# Mutating a minibinder against a DUF4157 protein

The target is a DUF4157 domain-containing protein from Pseudomonadota, and the sequence here may cover just one domain. The site is a mostly helical surface, met by a 92-residue minibinder.

Target sequence: MLDQEIVNFLISWINENTIYREVLLNLEIIDLELEELQFKACKGRCPILAFFFPPNIIYIAKLNFENICNQSILLHEIIHVFQYQSGNEMQNVFKEKEAYEIQNKFLINESLKNGYFEQLNVKKCRSIQSNVLK

Starting binder: HLTPALRSLLQDFKAEVKIHRDIDEARGGPGALTADEVSDVLLSELEKLVVKYAKQLTKDDDDFLGRMYAMLEDNEFTFQDVVDILEEILAQ

Predicted starting complex, target first:
Amino acid sequence: MLDQEIVNFLISWINENTIYREVLLNLEIIDLELEELQFKACKGRCPILAFFFPPNIIYIAKLNFENICNQSILLHEIIHVFQYQSGNEMQNVFKEKEAYEIQNKFLINESLKNGYFEQLNVKKCRSIQSNVLK
Amino acid sequence: HLTPALRSLLQDFKAEVKIHRDIDEARGGPGALTADEVSDVLLSELEKLVVKYAKQLTKDDDDFLGRMYAMLEDNEFTFQDVVDILEEILAQ
């Protein structure tokens, strides 16, 4: 279940650790069953867990958000909201590059704080998340 | 349907990936790239090509390439996997 405390934590983390310091306007985070999410995003043709729908909506699968890998998925989409709100005209490849760089920074910092023996990154989280979702 | 610019970009990307594949295969064994290193090469080459073609790309092309970047970042593709994917896309 997605707790507002976790959302507030992620926004604060972004404000403290990135160039994005603004207040997000009208942010809506909508959790969906995985099948419904994937149908809405790509008619079931892609194995995504979240996506940003401009100007202010994040659709995300029903995940255990106590898991920092799952938090990082939400963080990635929140970065897209910041990018949109800032009026960023960057090509989408570079918006994704920035979002993944920030997501990996979050995973490195938070995995060390949470007692993991090795640093996490997006690729390692992908393997863990595949097991957890099934 | 690919625009002419997107088609040219993807053809160039396939050519660069084939070069990297052939070099990596020739080195083999102790010189072979790790999955993370392969991923870094793929992303770097795509970035260069997006810059090269920037003025010719439509908004839809830009969206497609962003999704391709995410696909490459989220997966541990070999160079050959990417060649195969690009051949399939270009065959449309």

Every structure and binding effect described here is computed, not measured.

At the start, binder helix 2 lies against the target's Gln91, Val93, Phe94 and Lys97, while helix 3 reaches from target Asn92 past Tyr100 to Lys123 and Arg126. A script makes each variant from the best design so far, called the template, which is replaced only when a variant beats it.

## E47Q, G66M and E73N

With E47Q, G66M and E73N, predicted binding is greatly weakened. In the template, binder Glu47 forms a salt bridge with target Lys97, Gly66 sits near target Asn92, Val93 and Glu96, and Glu73 rests on target Tyr100. The variant cannot be placed reliably. Lost charge or crowding at position 66 could be responsible, but neither is isolated.

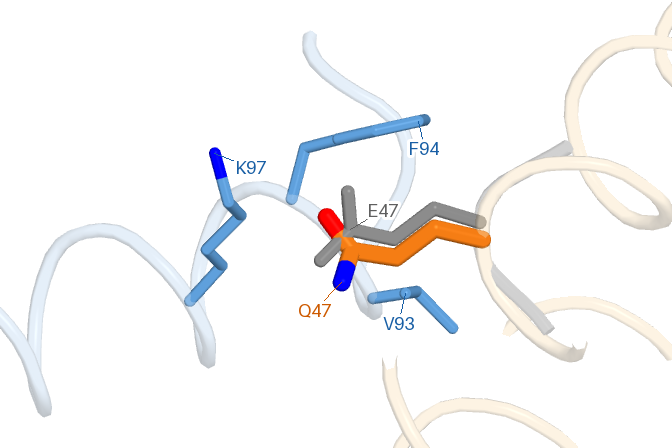
E47Q beside target Val93, Phe94 and Lys97, with the old side chain gray, the new one orange and target residues blue. Throughout, dashed lines are the polar contacts of just the one model drawn; some don't hold up in repeat predictions, and the text doesn't count them.

## D63G

D63G classifies as affinity-neutral in the prediction. Binder Asp63 hydrogen-bonds to target Asn92, which glycine only grazes, so that bond appears dispensable.

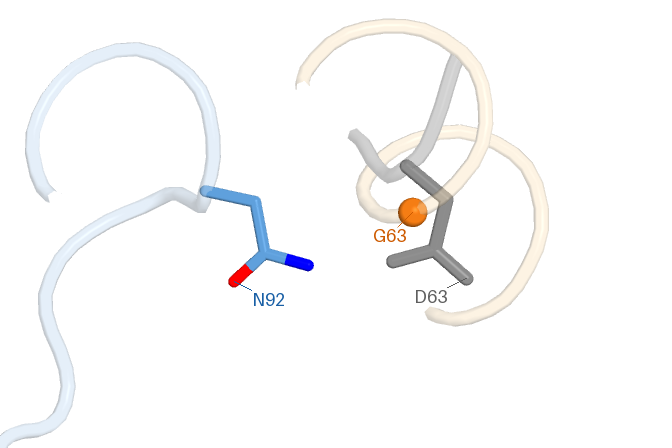
D63G beside target Asn92.

## A54H, G66H and E73V

I'd call A54H, G66H and E73V a heavy loser for predicted binding. Histidines replace two small binder residues that skim the target, Ala54 near Gln91 and Gly66 near Val93, while valine shortens the side chain on target Tyr100. No convincing complex emerges. Crowding is plausible, though any of the three could contribute.

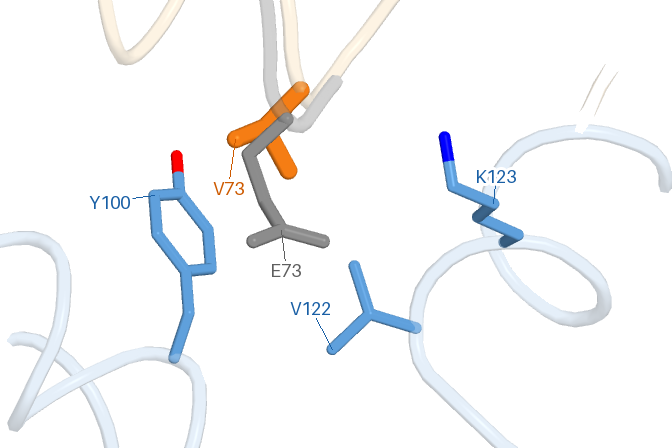
E73V with target Tyr100, Val122 and Lys123.

## V50A, D63E and E88D

Together, V50A, D63E and E88D increase the binder's predicted affinity. Val50 leaned on target Gln91 and Val93; alanine keeps the Val93 contact and makes a backbone hydrogen bond with Gln91. Binder Glu63 gives up the bond to target Asn92 while its neighbor Asp62 gains one, and position 88 stays off the interface. A smaller residue 50 may let helix 2 settle closer, but the credit belongs to the set, which becomes the template.

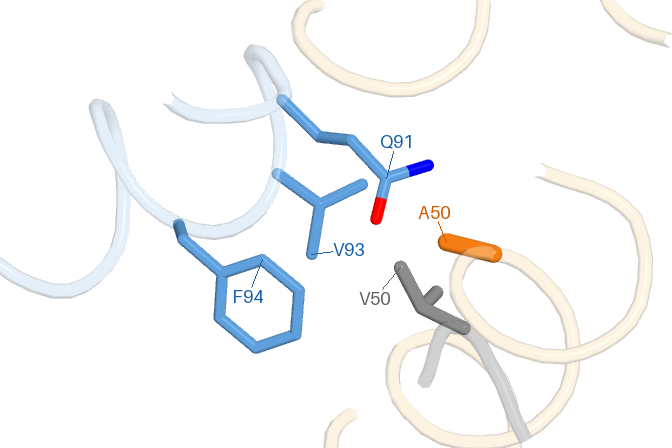
V50A with target Gln91, Val93 and Phe94.

## Y69D

The binder bearing Y69D is predicted to underperform the template badly. Its Tyr69 lay against target Val93, Glu96, Lys97 and Tyr100, and with aspartate there is no dependable binding mode. The likely cost is losing a broad aromatic surface, perhaps worsened by a negative charge near Glu96.

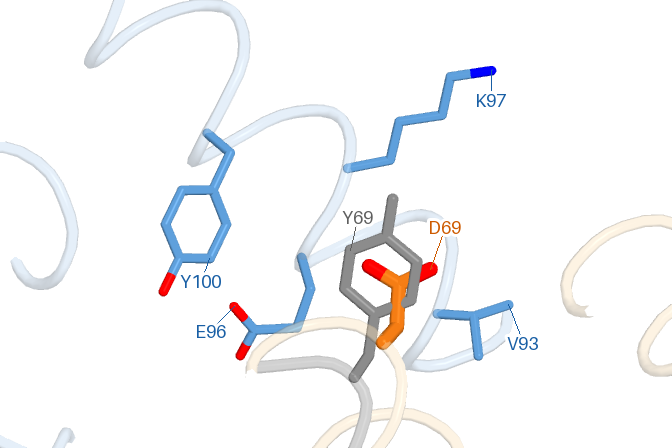
Y69D among target Val93, Glu96, Lys97 and Tyr100.

## E63V

So here's the deal with E63V: it is expected to bind about the same. Glutamate and valine both just brush target Asn92, again suggesting that binder position 63 contributes little.

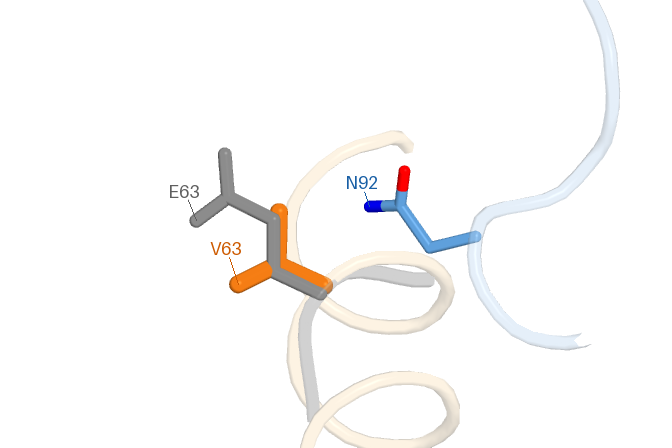
E63V beside target Asn92.

## E63R, G66S, Y69K and A70V

For E63R, G66S, Y69K and A70V, the computed verdict is much weaker binding. The mutations replace binder Tyr69 and Ala70, which both touched target Tyr100, along with two lightly contacting residues, and leave the complex uncertain. Given Y69D, losing the ring may be explanation enough.

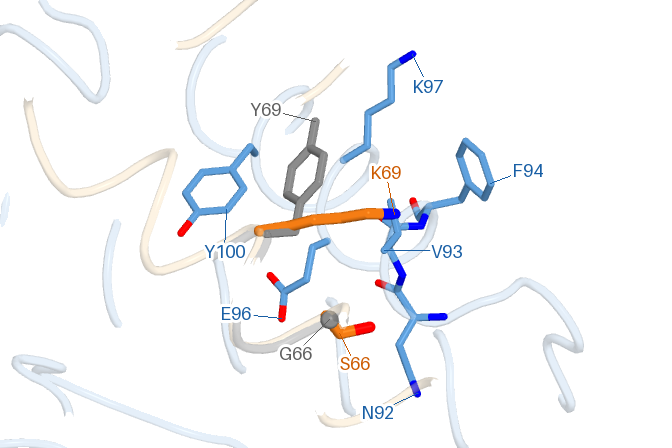
Y69K and G66S, overlaid on the template's pose, with target Asn92, Val93, Phe94, Glu96, Lys97 and Tyr100.

## E73M

E73M is predicted to be affinity-enhancing. Binder Glu73 lay on target Tyr100 and made a backbone hydrogen bond with Arg126; methionine keeps only the Tyr100 contact in this model. Its flexible, nonpolar side chain probably suits an aromatic ring better than a carboxylate does. Met73 joins the template.

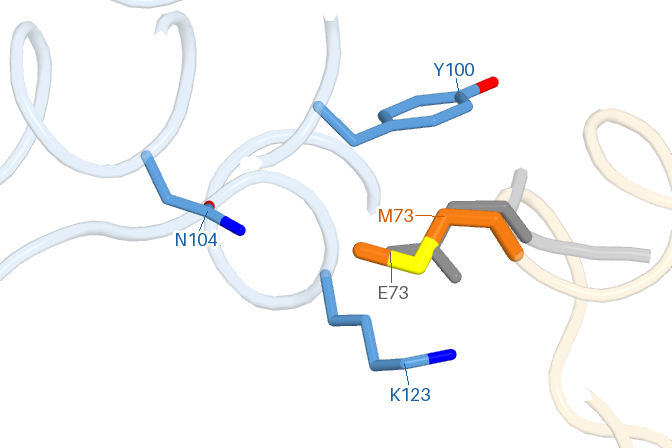
E73M with target Tyr100, Asn104 and Lys123.

## E47Q, A50Q, D62S and N75Y

I'd call E47Q, A50Q, D62S and N75Y a big loss for modelled binding. In the template, Glu47 pairs with target Lys97, Ala50 fits against target Val93, and Asp62 hydrogen-bonds to target Asn92, while Asn75 has no lasting partner. With three contact points changed and no trustworthy structure, the blame cannot be divided.

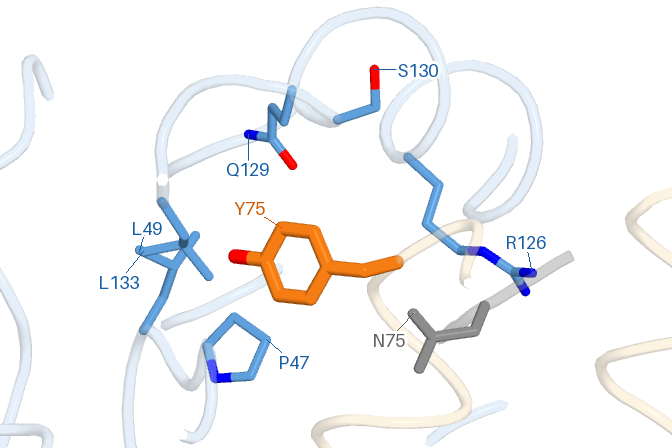
N75Y with target Pro47, Leu49, Arg126, Gln129, Ser130 and Leu133.

## V51E

Within the binder, V51E leaves predicted affinity essentially unaltered. Both side chains rest on target Phe94, with glutamate's methylene groups presumably standing in for valine. The template keeps Val51.

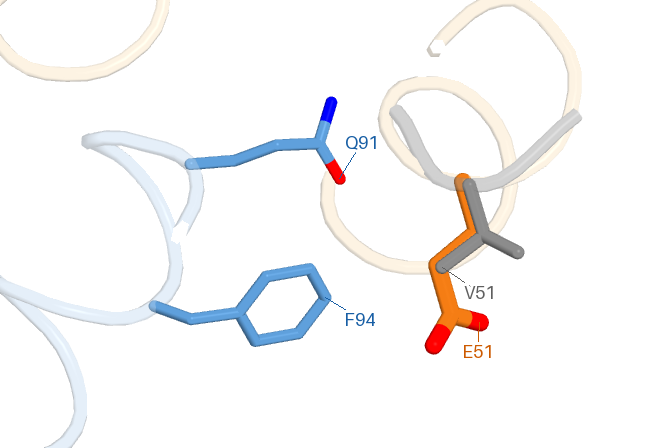
V51E beside target Gln91 and Phe94.

## E47D

The binder bearing E47D underperforms the template in the prediction. Aspartate keeps the contact with target Phe94 and the salt bridge to Lys97, but no longer packs against that lysine. Glutamate's extra carbon seems to matter, and a new contact between binder Met73 and target Lys123 does not compensate.

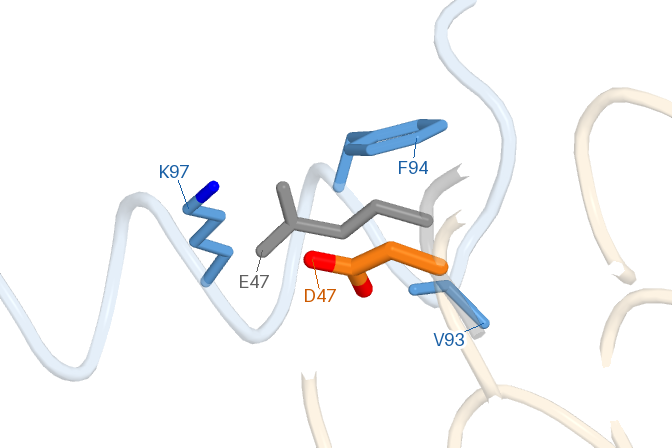
E47D with target Val93, Phe94 and Lys97.

## L43V, V51E, M71Q and E76P

Here's the deal with L43V, V51E, M71Q and E76P: this variant is predicted to bind better. Binder position 43 still has no stable contact, and 51 still meets target Phe94. Gln71 and Pro76 newly graze target Cys46 and Arg126, respectively. Elsewhere, binder Ser39 gains a hydrogen bond to Arg126, and Ala70 loses its packing against target Tyr100.

These contacts don't clearly explain the gain, although proline may steady the binder's loop. V51E was neutral alone, which points to the other mutations or the combination. All four enter the template.

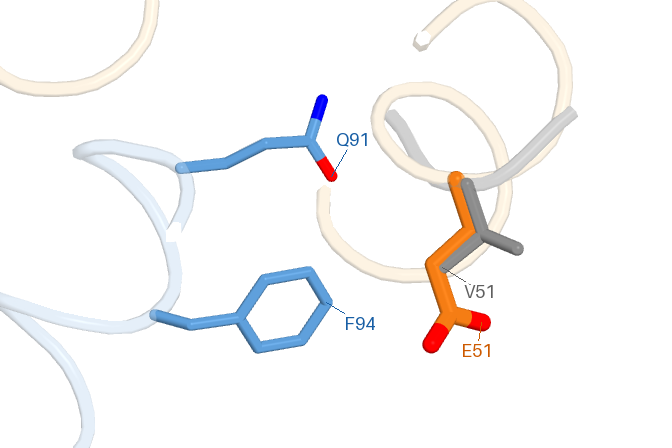
V51E with target Gln91 and Phe94.

## E47W

With E47W, computed binding is sharply weakened. Tryptophan touches target Val93, Phe94 and Lys97, as the template's glutamate does, but cannot form the salt bridge. Packing apparently cannot replace the charge pair, and the bulk may also hurt.

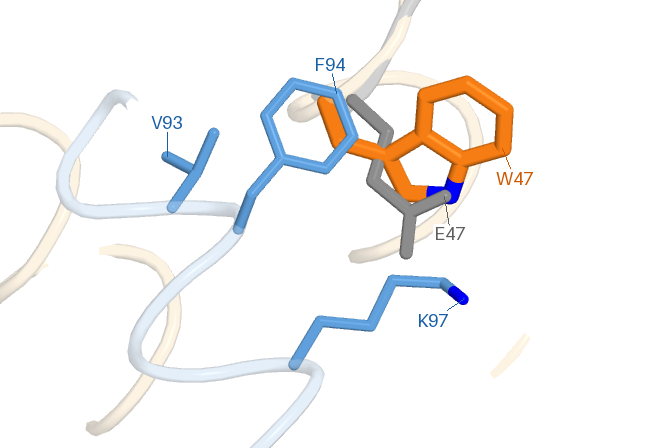
E47W with target Val93, Phe94 and Lys97.

## E16K, E25N and E51V

The E16K, E25N and E51V variant is modelled as affinity-neutral. The first two mutations lie on binder helix 1, off the interface, and valine at 51 touches target Phe94 just as glutamate does. The template stays put.

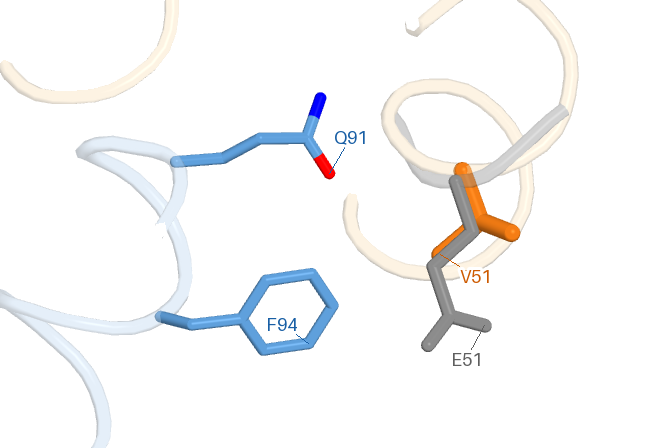
E51V beside target Gln91 and Phe94.

## D40P, L46E, M73L and N75W

I'd call D40P, L46E, M73L and N75W a loser by a wide predicted margin. The template's Asp40 forms a salt bridge with target Lys123, Leu46 and Met73 cover target Val93 and Tyr100, and Met73 and Asn75 make backbone hydrogen bonds with target Arg126. The variant finds no clear placement. Proline in a helix and a charge against Val93 are both suspects, neither tested alone.

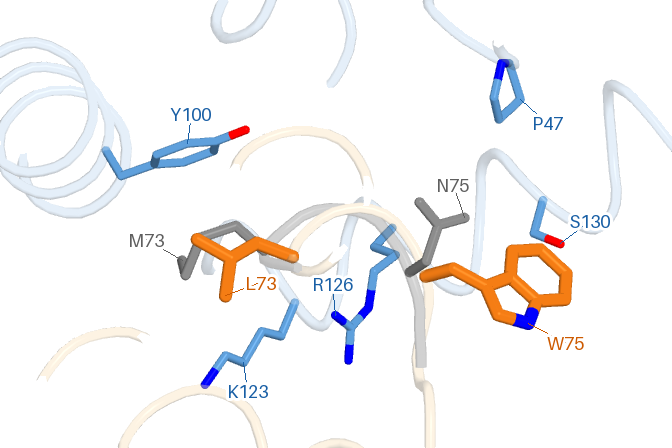
M73L and N75W, overlaid on the template's pose, with target Pro47, Tyr100, Lys123, Arg126 and Ser130.

## A50E

A50E greatly decreases the binder's predicted affinity. Ala50 tucked against target Val93 and made a backbone hydrogen bond with Gln91; with glutamate, no reliable complex forms in the model. A spot that accepts alanine or valine probably cannot house a longer, charged side chain.

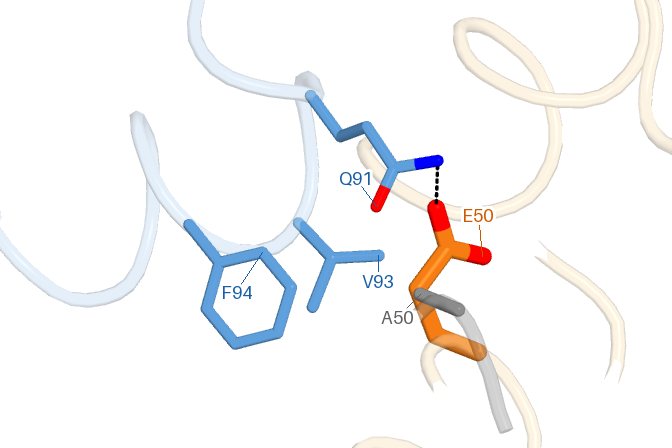
A50E with target Gln91, Val93 and Phe94.

## What this target wants

The best design is the template that emerges from L43V, V51E, M71Q and E76P, and it also carries V50A, D63E, E88D and E73M. It is predicted to bind far better than the start, with a confidently modelled interface.

Final binder: HLTPALRSLLQDFKAEVKIHRDIDEARGGPGALTADEVSDVLVSELEKLAEKYAKQLTKDDDEFLGRMYAQLMDNPFTFQDVVDILEDILAQ

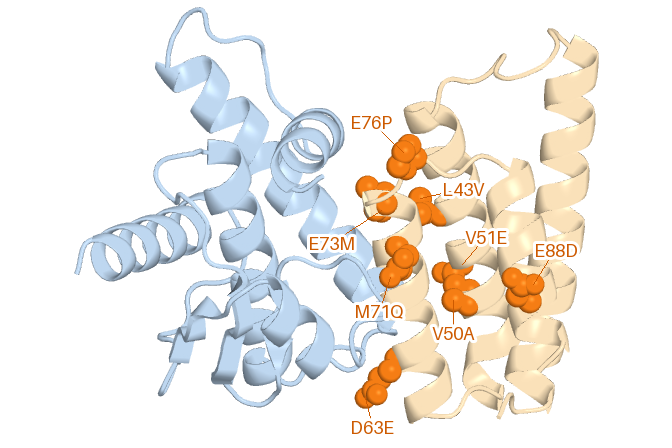
The final complex, with the target pale blue, the binder pale orange and side chains that differ from the start as orange spheres.

The predictions favor two anchors on the binder: tyrosine at 69, spanning target Val93, Glu96, Lys97 and Tyr100, and glutamate at 47, with the charge and reach to engage target Lys97. They prefer methionine to glutamate at 73, against target Tyr100, and a small nonpolar residue at 50. Around this core, the best model has binder Leu46 on target Val93, Asp62 bonded to target Asn92, and Asp36 and Asp40 paired with target Arg126 and Lys123, though none of these is tested alone.

Binder positions 51 and 63 tolerate the single mutations tried. The predictions disfavor trading Tyr69 for a charged residue, shortening Glu47 or removing its charge, and putting glutamate at 50. Enlarging Gly66 also deserves caution: every variant that does so fares far worse, though always alongside other mutations.